# Mutating an antibody Fv against an SGNH hydrolase-type esterase

The target is an SGNH hydrolase-type esterase domain-containing protein from the Telluria group.

Target sequence: MLFLGDSITEGWPKAEWDSHFGRFKAANFGIGGDHTGNMLWRLQNGAMDKLRPKVVVLLIGTNNFGLCGESPAQVYTGIQSVVASLRQLYPDAKILLNAVLPVEQQPDHPRRTNVAALNRQVATLDDGKRVFYRDYGPIFLQPDGTISPQTMPDFLHLTPGAYRSWGDALQPDIARLLN

Starting Fv, with heavy (HC) and light (LC) chains each numbered sequentially: VH: EVQLVESGGGLIQPGGSLRLSCVVSGFTVSGNWMSWIRQAPGKGLEWVSVIFERGITQYADSVKGRFTISRDSSQNTLYLQMNSLRAEDTAVYYCARTKYYRSAWGQGTLVTVSS VL: DIQMTQSPSPLSASVGDRVTITCQASQDISYAVNWYQQKPGKAPKLLIHDADSLEAGVPSRFSGSGSGTDFTFTISSLQPEDIATYYCQQYWIYKWTFGGGTKVEIK

Structure prediction before any mutation:
Amino acid sequence: MLFLGDSITEGWPKAEWDSHFGRFKAANFGIGGDHTGNMLWRLQNGAMDKLRPKVVVLLIGTNNFGLCGESPAQVYTGIQSVVASLRQLYPDAKILLNAVLPVEQQPDHPRRTNVAALNRQVATLDDGKRVFYRDYGPIFLQPDGTISPQTMPDFLHLTPGAYRSWGDALQPDIARLLN
Amino acid sequence: EVQLVESGGGLIQPGGSLRLSCVVSGFTVSGNWMSWIRQAPGKGLEWVSVIFERGITQYADSVKGRFTISRDSSQNTLYLQMNSLRAEDTAVYYCARTKYYRSAWGQGTLVTVSS
Amino acid sequence: DIQMTQSPSPLSASVGDRVTITCQASQDISYAVNWYQQKPGKAPKLLIHDADSLEAGVPSRFSGSGSGTDFTFTISSLQPEDIATYYCQQYWIYKWTFGGGTKVEIK
Repeated sequence: MLFLGDSITEGWPKAEWDSHFGRFKAANFGIGGDHTGNMLWRLQNGAMDKLRPKVVVLLIGTNNFGLCGESPAQVYTGIQSVVASLRQLYPDAKILLNAVLPVEQQPDHPRRTNVAALNRQVATLDDGKRVFYRDYGPIFLQPDGTISPQTMPDFLHLTPGAYRSWGDALQPDIARLLN
Repeated sequence: EVQLVESGGGLIQPGGSLRLSCVVSGFTVSGNWMSWIRQAPGKGLEWVSVIFERGITQYADSVKGRFTISRDSSQNTLYLQMNSLRAEDTAVYYCARTKYYRSAWGQGTLVTVSS
Repeated sequence: DIQMTQSPSPLSASVGDRVTITCQASQDISYAVNWYQQKPGKAPKLLIHDADSLEAGVPSRFSGSGSGTDFTFTISSLQPEDIATYYCQQYWIYKWTFGGGTKVEIK
């Protein structure tokens, strides 16, 4: 089993990683600062061609907004290309495609609107066979739509407690896809 | 080698202001979570403030509105601006790298608030 | 906020004694507990992270255990150089909190 992403994926605390995913012999390939272009290059240039994962957990795209200044449509094209590359590289794998997580404290922040627009497009990649879209974003929101600093202290990266909540939601979905 | 060196402590009257500095080597302040943690004489440790990689800041309730954490990436230095100082702010102030379990601490600088 | 309740508050023991310090979190914090040693006039030194993981160069007489809300720190055979104050600390949230400390003295 393989996790692909950026600093949010890289940042899994060891204790929460081991407790949720250790029995699946999961590999964490999160790289801080990665956007869809960086990930696509790695997939196309042989770094991962010897792996045979049954499930790939993918979360990517927030840095396309934050570092590259891309529009939702541009980010979607990047995510679509990454998914296509994964299906070609691992034709028998199932892809758990995560919605990009909400960022910024206030629900009316323009980045929230852009992430929502992106995720509506990303959801269309779910084919019910190889690609399974899931939106875990709601677990990180308070009832008023804000993000608490105890969940994301910089309104992007997760606390260990937020990773635990995410792991609890991920684990049954991963277990289903592994069977 | 990782080093954190605090300076700027001293004796100040109540209501006064003081700025603490922490010069860092071995890593970048802007690429890390940087905190101030204090210890009153003979007392335990109290987290004061943090600045994250993105520049977002958080404060303990006891200092919110009076203290400002900041950094200068070009000088690789962390700061704590302390205004409206009170006797209960008397402590050794530590500069620390604080991301998840990871910590690296300076040796601290003493701030004494006394009339 | 997450409170860390540490006991005992001072402790006297003889060289060679087994020393046990406990820490209770006000909520489930999984393994997100560190243990620090602080000698007079010095900064805290991280001994144990993630409840039970020993830092490099820390003597094997130091150990930690526990998960959830209840955590234990042990010195299997107290040595003269272990005179210090010991603190538990949670990192479950960014707003770090510390136990009240346990000053260990040798008789």

All structures here are modeled, and their implications for binding are estimates that no experiment has tested.

## Round 1: HC F52->I

HC F52, in CDR-H2, rests against target P153 and D154. Can isoleucine here be regarded as beneficial for engaging the target?

No, it is predicted to be very detrimental, and the parent stays. The variant cannot be placed reliably on the target, so we have no new contacts to explain the loss.

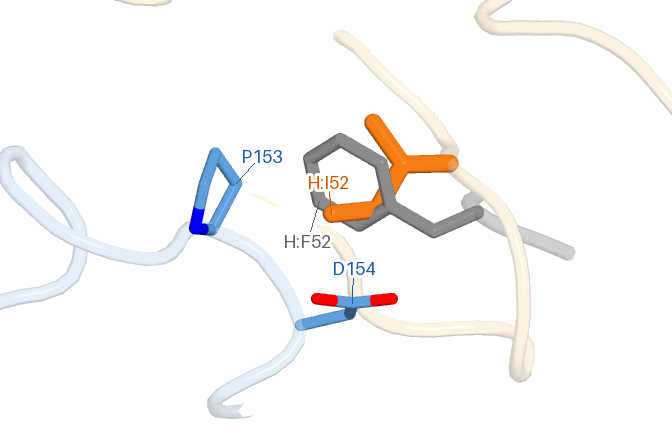
HC F52->I beside target P153 and D154, with the old side chain gray, the new one orange and target residues blue. Throughout, dashed lines are the polar contacts of just the one model drawn; the description keeps to bonds found in a majority of the models.

## Round 2: LC Y31->G

LC Y31, in CDR-L1, lies against target A15. Would a glycine variant bind more weakly than the parent, or more strongly?

Much more strongly, by prediction, and it becomes the parent. Glycine only grazes target A15. Perhaps the tyrosine crowds this helix, and removing it lets the surfaces settle together.

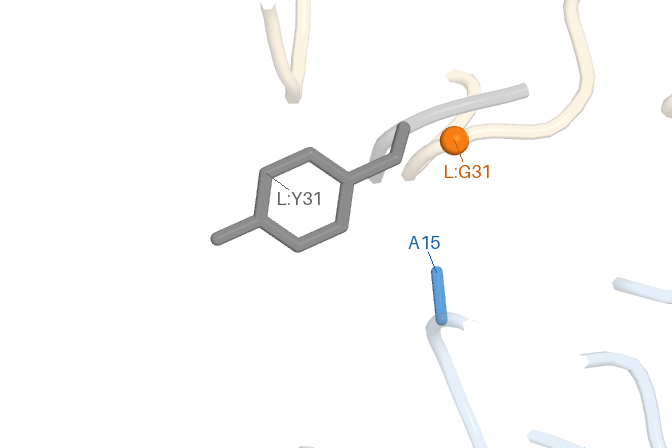
LC Y31->G beside target A15.

## Round 3: HC W33->Y

HC W33, in CDR-H1, leans on target H157. Is tyrosine something I'd regret ordering?

Not really; predicted binding is about unchanged, and we keep the parent. The smaller ring just brushes target D154 and H157, and HC Y100 loses its hydrogen bond to the backbone of target L158. Neither that bond nor the fuller packing seems essential.

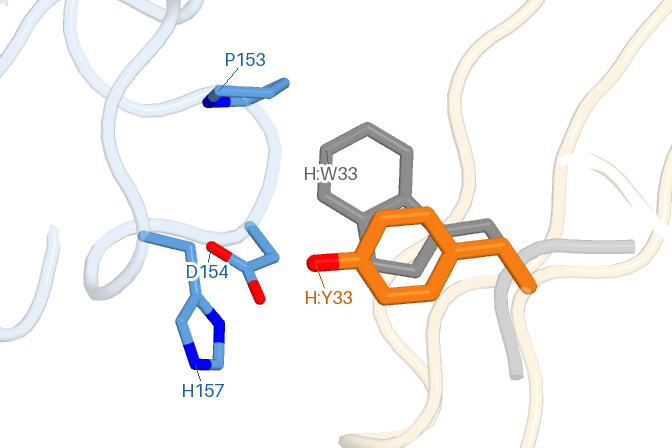
HC W33->Y with target P153, D154 and H157.

## Round 4: LC I93->T

LC I93, in CDR-L3, makes glancing contact with target Q150. Does the threonine variant retain less affinity than the parent?

No, its computed affinity is about the same, and isoleucine stays. Threonine has no lasting contact with the target, suggesting that the original touch contributes little.

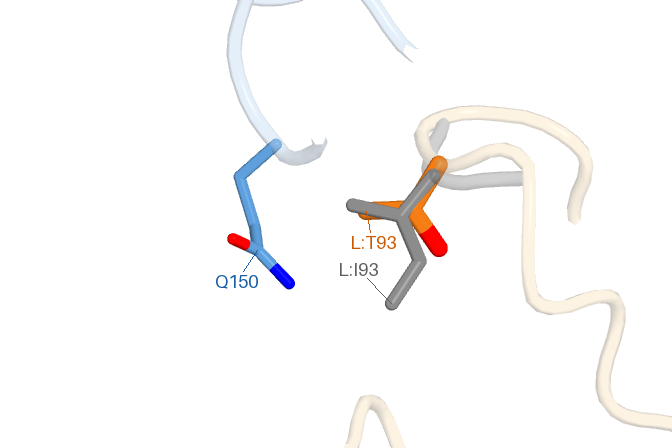
LC I93->T near target Q150.

## Round 5: LC D50->P

LC D50, in CDR-L2, sits against target K14. Will the target be bound less tightly with proline here?

Yes, far less tightly in the prediction, so aspartate stays. No trustworthy pose emerges. We can only speculate that proline distorts the loop, or that the lysine misses its acidic neighbor.

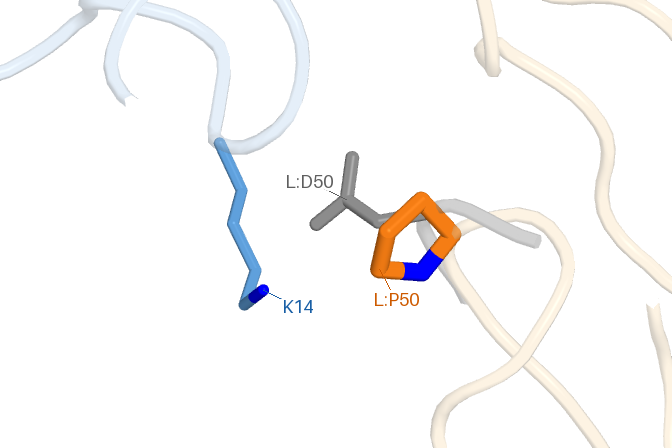
LC D50->P near target K14.

## Round 6: LC D28->R

LC D28, in CDR-L1, forms a salt bridge with target R164. Can we count arginine as beneficial for binding?

No, the model finds it strongly detrimental, and the parent stands. Two positive side chains now lie close together, so repulsion probably replaces attraction. HC R54 no longer sits near the like charge of target R111, but any relief is evidently too small.

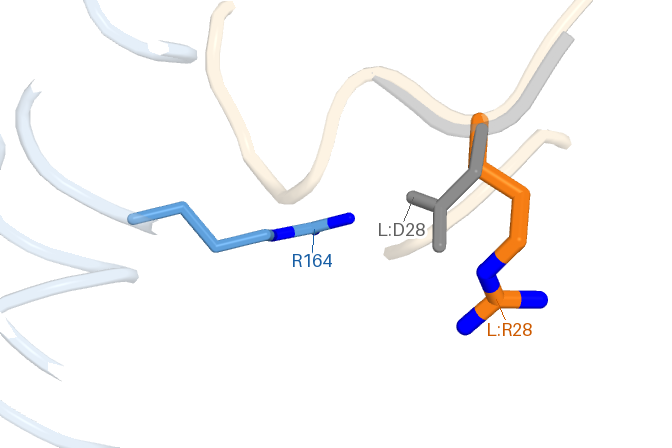
LC D28->R beside target R164.

## Round 7: HC S103->L

HC S103, in CDR-H3, has no persistent target contact. Would leucine make binding weaker or stronger?

Stronger, the model suggests, and we carry it forward. Leucine also stays off the target, but contacts shift elsewhere. HC Q58 meets target P149, HC Y101 meets target P160, and LC W92 forms a backbone-to-backbone hydrogen bond with target G161. Meanwhile, HC Y100 loses its bond to target L158, and LC D50 its packing against target K14. The benefit may come indirectly, through how the loop sits.

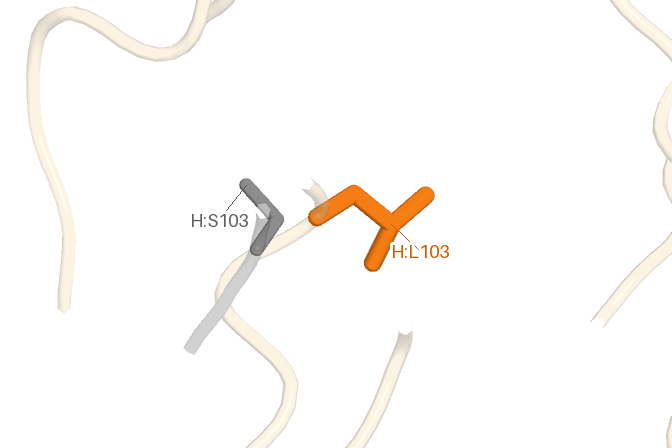
HC S103->L, with no target residue close enough to draw.

## Round 8: HC K99->E + LC K95->P

Neither HC K99 in CDR-H3 nor LC K95 in CDR-L3 steadily touches the target. Would I regret ordering glutamate and proline in their places?

No, predicted binding improves, and both join the parent. Neither new residue holds a target contact, but HC W33 now packs against target H157, and HC Y100 against target E10 and G11. HC Q58 and LC Y94 leave target P149, and LC W92 loses its backbone bond to target G161. Altered loop shape or reduced positive charge might be responsible; we cannot credit either mutation alone.

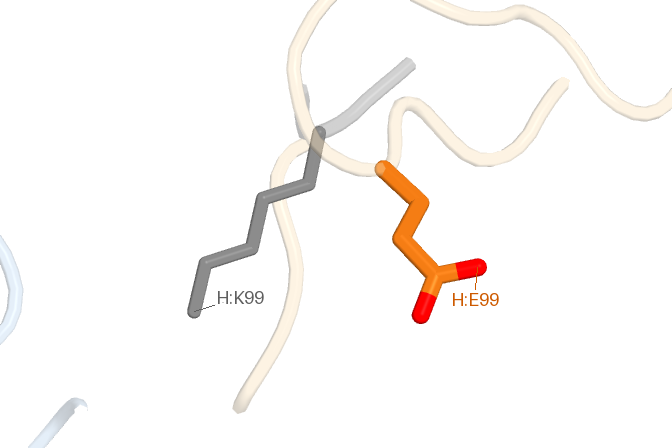
HC K99->E, with the old binder laid onto the new pose and no target residue close enough to draw.

## Round 9: LC S30->N

LC S30, in CDR-L1, touches and hydrogen-bonds to target E16. Does the asparagine variant hold less affinity than the parent?

No, its predicted affinity is much the same, so serine stays. Asparagine keeps both interactions and adds packing against target A15. Either small polar side chain apparently satisfies the glutamate.

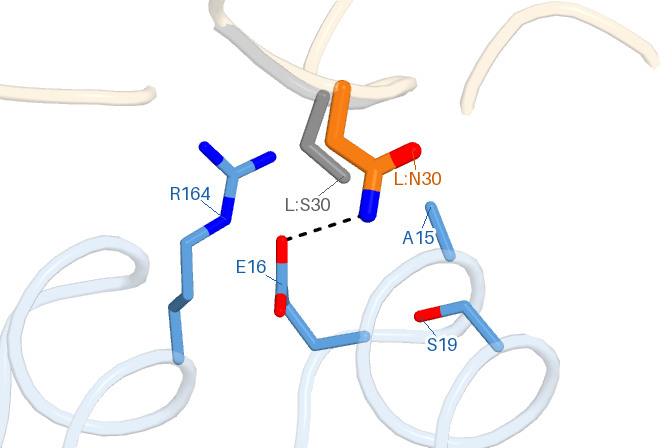
LC S30->N with target A15, E16, S19 and R164.

## Round 10: HC R54->Q

HC R54, in CDR-H2, forms a salt bridge with target E104, hydrogen-bonds to the backbone of target D154 and lies against target L156. It is also near positively charged target R111. Will binding be looser with glutamine?

No, it is modeled as about equally tight, and the parent remains. Glutamine merely skims target D154, L156 and H157. Arginine's attractions may be offset by charge repulsion and the cost of shedding water, so a salt bridge need not bring a net gain.

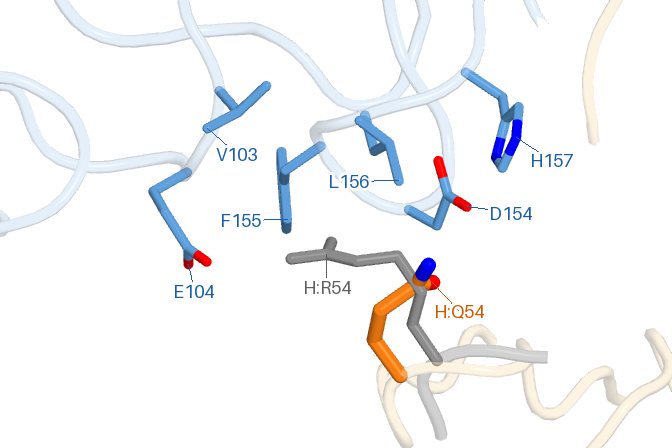
HC R54->Q with target V103, E104, D154, F155, L156 and H157.

## Round 11: HC F52->H + HC Y101->F

HC F52 rests on target P153 and D154. HC Y101, in CDR-H3, hydrogen-bonds to the backbone of target G11 and contacts target P13 and P160. Can this pair of mutations be regarded as beneficial?

No, it is computed to be detrimental, and we take neither. Histidine keeps the same partners, while HC F101, lacking the hydroxyl, keeps only target P160. HC W33 gains packing against target P153, but HC Q58 loses its bond to that residue's backbone. Lost hydrogen bonds or histidine's greater polarity could be the cause; this round cannot separate them.

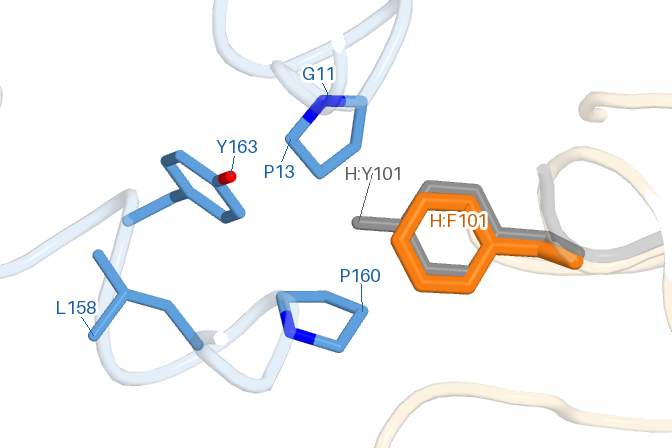
HC Y101->F with target G11, P13, L158, P160 and Y163.

## Round 12: HC F52->I

In the current parent, HC F52 still lies against target P153 and D154. Would isoleucine in this background bind more weakly or more strongly?

More weakly, the prediction says, and phenylalanine stays. Isoleucine reaches both partners, and HC W33 gains contact with target P153, so the contacts alone do not explain the loss. A flat, nonpolar ring may fit the proline better than a branched chain does.

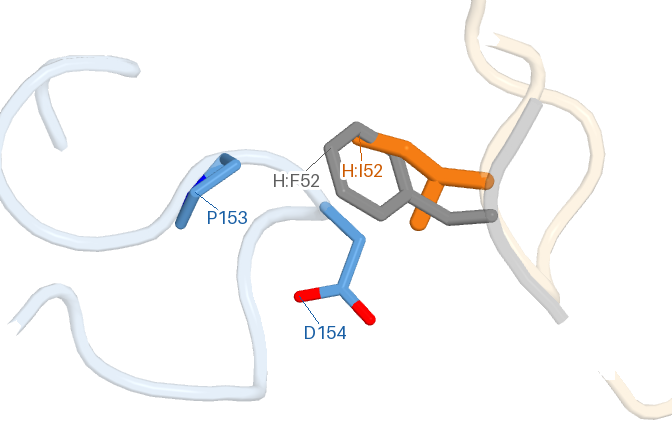
HC F52->I beside target P153 and D154.

## Round 13: LC S30->Q + LC W92->Y

LC S30 hydrogen-bonds to target E16, while LC W92, in CDR-L3, spreads across target E16, P160, G161 and R164. Is this pair an order I'd regret?

Probably; predicted binding gets much worse, and the parent stays. Glutamine still touches target E16 but bonds to target S19 instead, and tyrosine covers only target P160 and G161. A new bond from HC Y101 to the backbone of target L158 does not compensate. The smaller ring, the redirected hydrogen bond or both may be to blame.

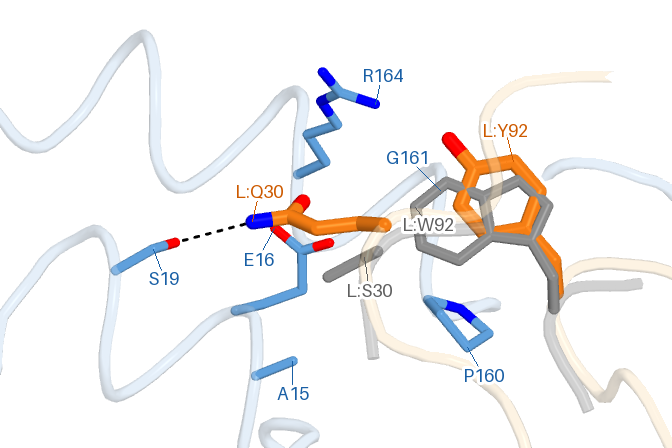
LC S30->Q + LC W92->Y with target A15, E16, S19, P160, G161 and R164.

## Round 14: LC G31->R

LC G31 scarcely reaches target A15. Does an arginine variant retain less affinity than the parent?

Yes, far less by computation, so we keep glycine. Arginine presses against target A15, while LC S30 loses packing against target E16, and HC Y101 loses its hold on target G11 and P13. Bulk here plausibly pushes other contacts apart.

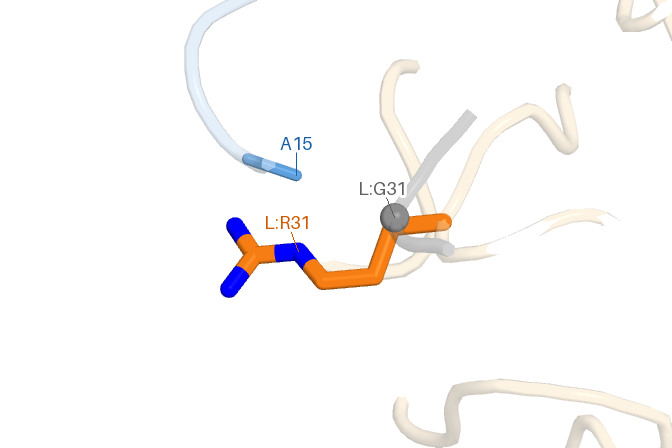
LC G31->R beside target A15.

## Round 15: HC E53->M + LC G31->Y

HC E53, in CDR-H2, has no stable target contact, and LC G31 only grazes target A15. Will the target be held less tightly after these mutations?

Yes, much less tightly in the model, and neither is kept. Methionine stays off the target, while tyrosine lies against target A15. HC W33 loses target H157, and HC Y100 loses its bond and packing with target E10. Crowding at LC position 31 would fit rounds 2 and 14, though methionine's share is unknown.

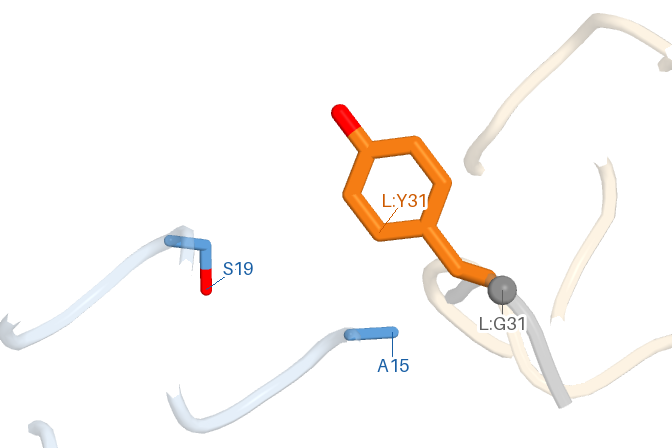
LC G31->Y with target A15 and S19.

## What this target wants from a binder

The best design comes from round 8 and carries LC Y31->G + HC S103->L + HC K99->E + LC K95->P. It is predicted to bind far better than the start, with a confidently modeled interface.

Its sequence: VH: EVQLVESGGGLIQPGGSLRLSCVVSGFTVSGNWMSWIRQAPGKGLEWVSVIFERGITQYADSVKGRFTISRDSSQNTLYLQMNSLRAEDTAVYYCARTEYYRLAWGQGTLVTVSS VL: DIQMTQSPSPLSASVGDRVTITCQASQDISGAVNWYQQKPGKAPKLLIHDADSLEAGVPSRFSGSGSGTDFTFTISSLQPEDIATYYCQQYWIYPWTFGGGTKVEIK

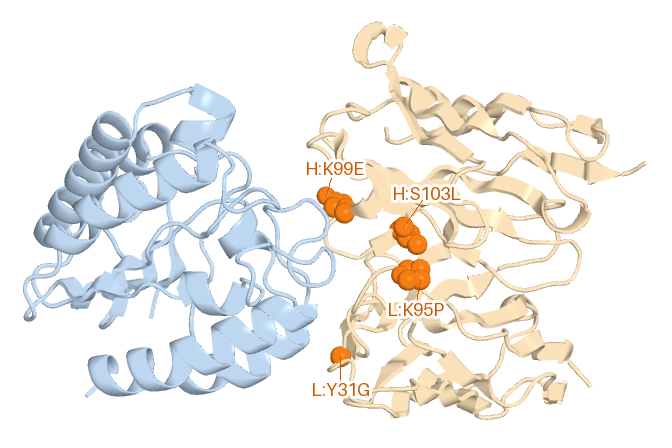
The whole final complex, with the target pale blue, the binder pale orange and side chains that differ from the start as orange spheres.

The predictions favor aromatic side chains against the target's prolines: HC F52 on target P153 and, less certainly because they change only in paired mutations, HC Y101 and LC W92 around target P160. They also favor an acid at LC 28 facing target R164, a small hydrogen-bonding residue at LC 30 for target E16, and glycine at LC 31 beside target A15. Away from direct contact, they favor HC L103 and the pair HC E99 + LC P95.

The model is indifferent to the replacements tried at HC 33, HC 54 and LC 93. It argues against bulk at LC 31, arginine at LC 28, proline at LC 50 and giving up the phenyl ring at HC 52.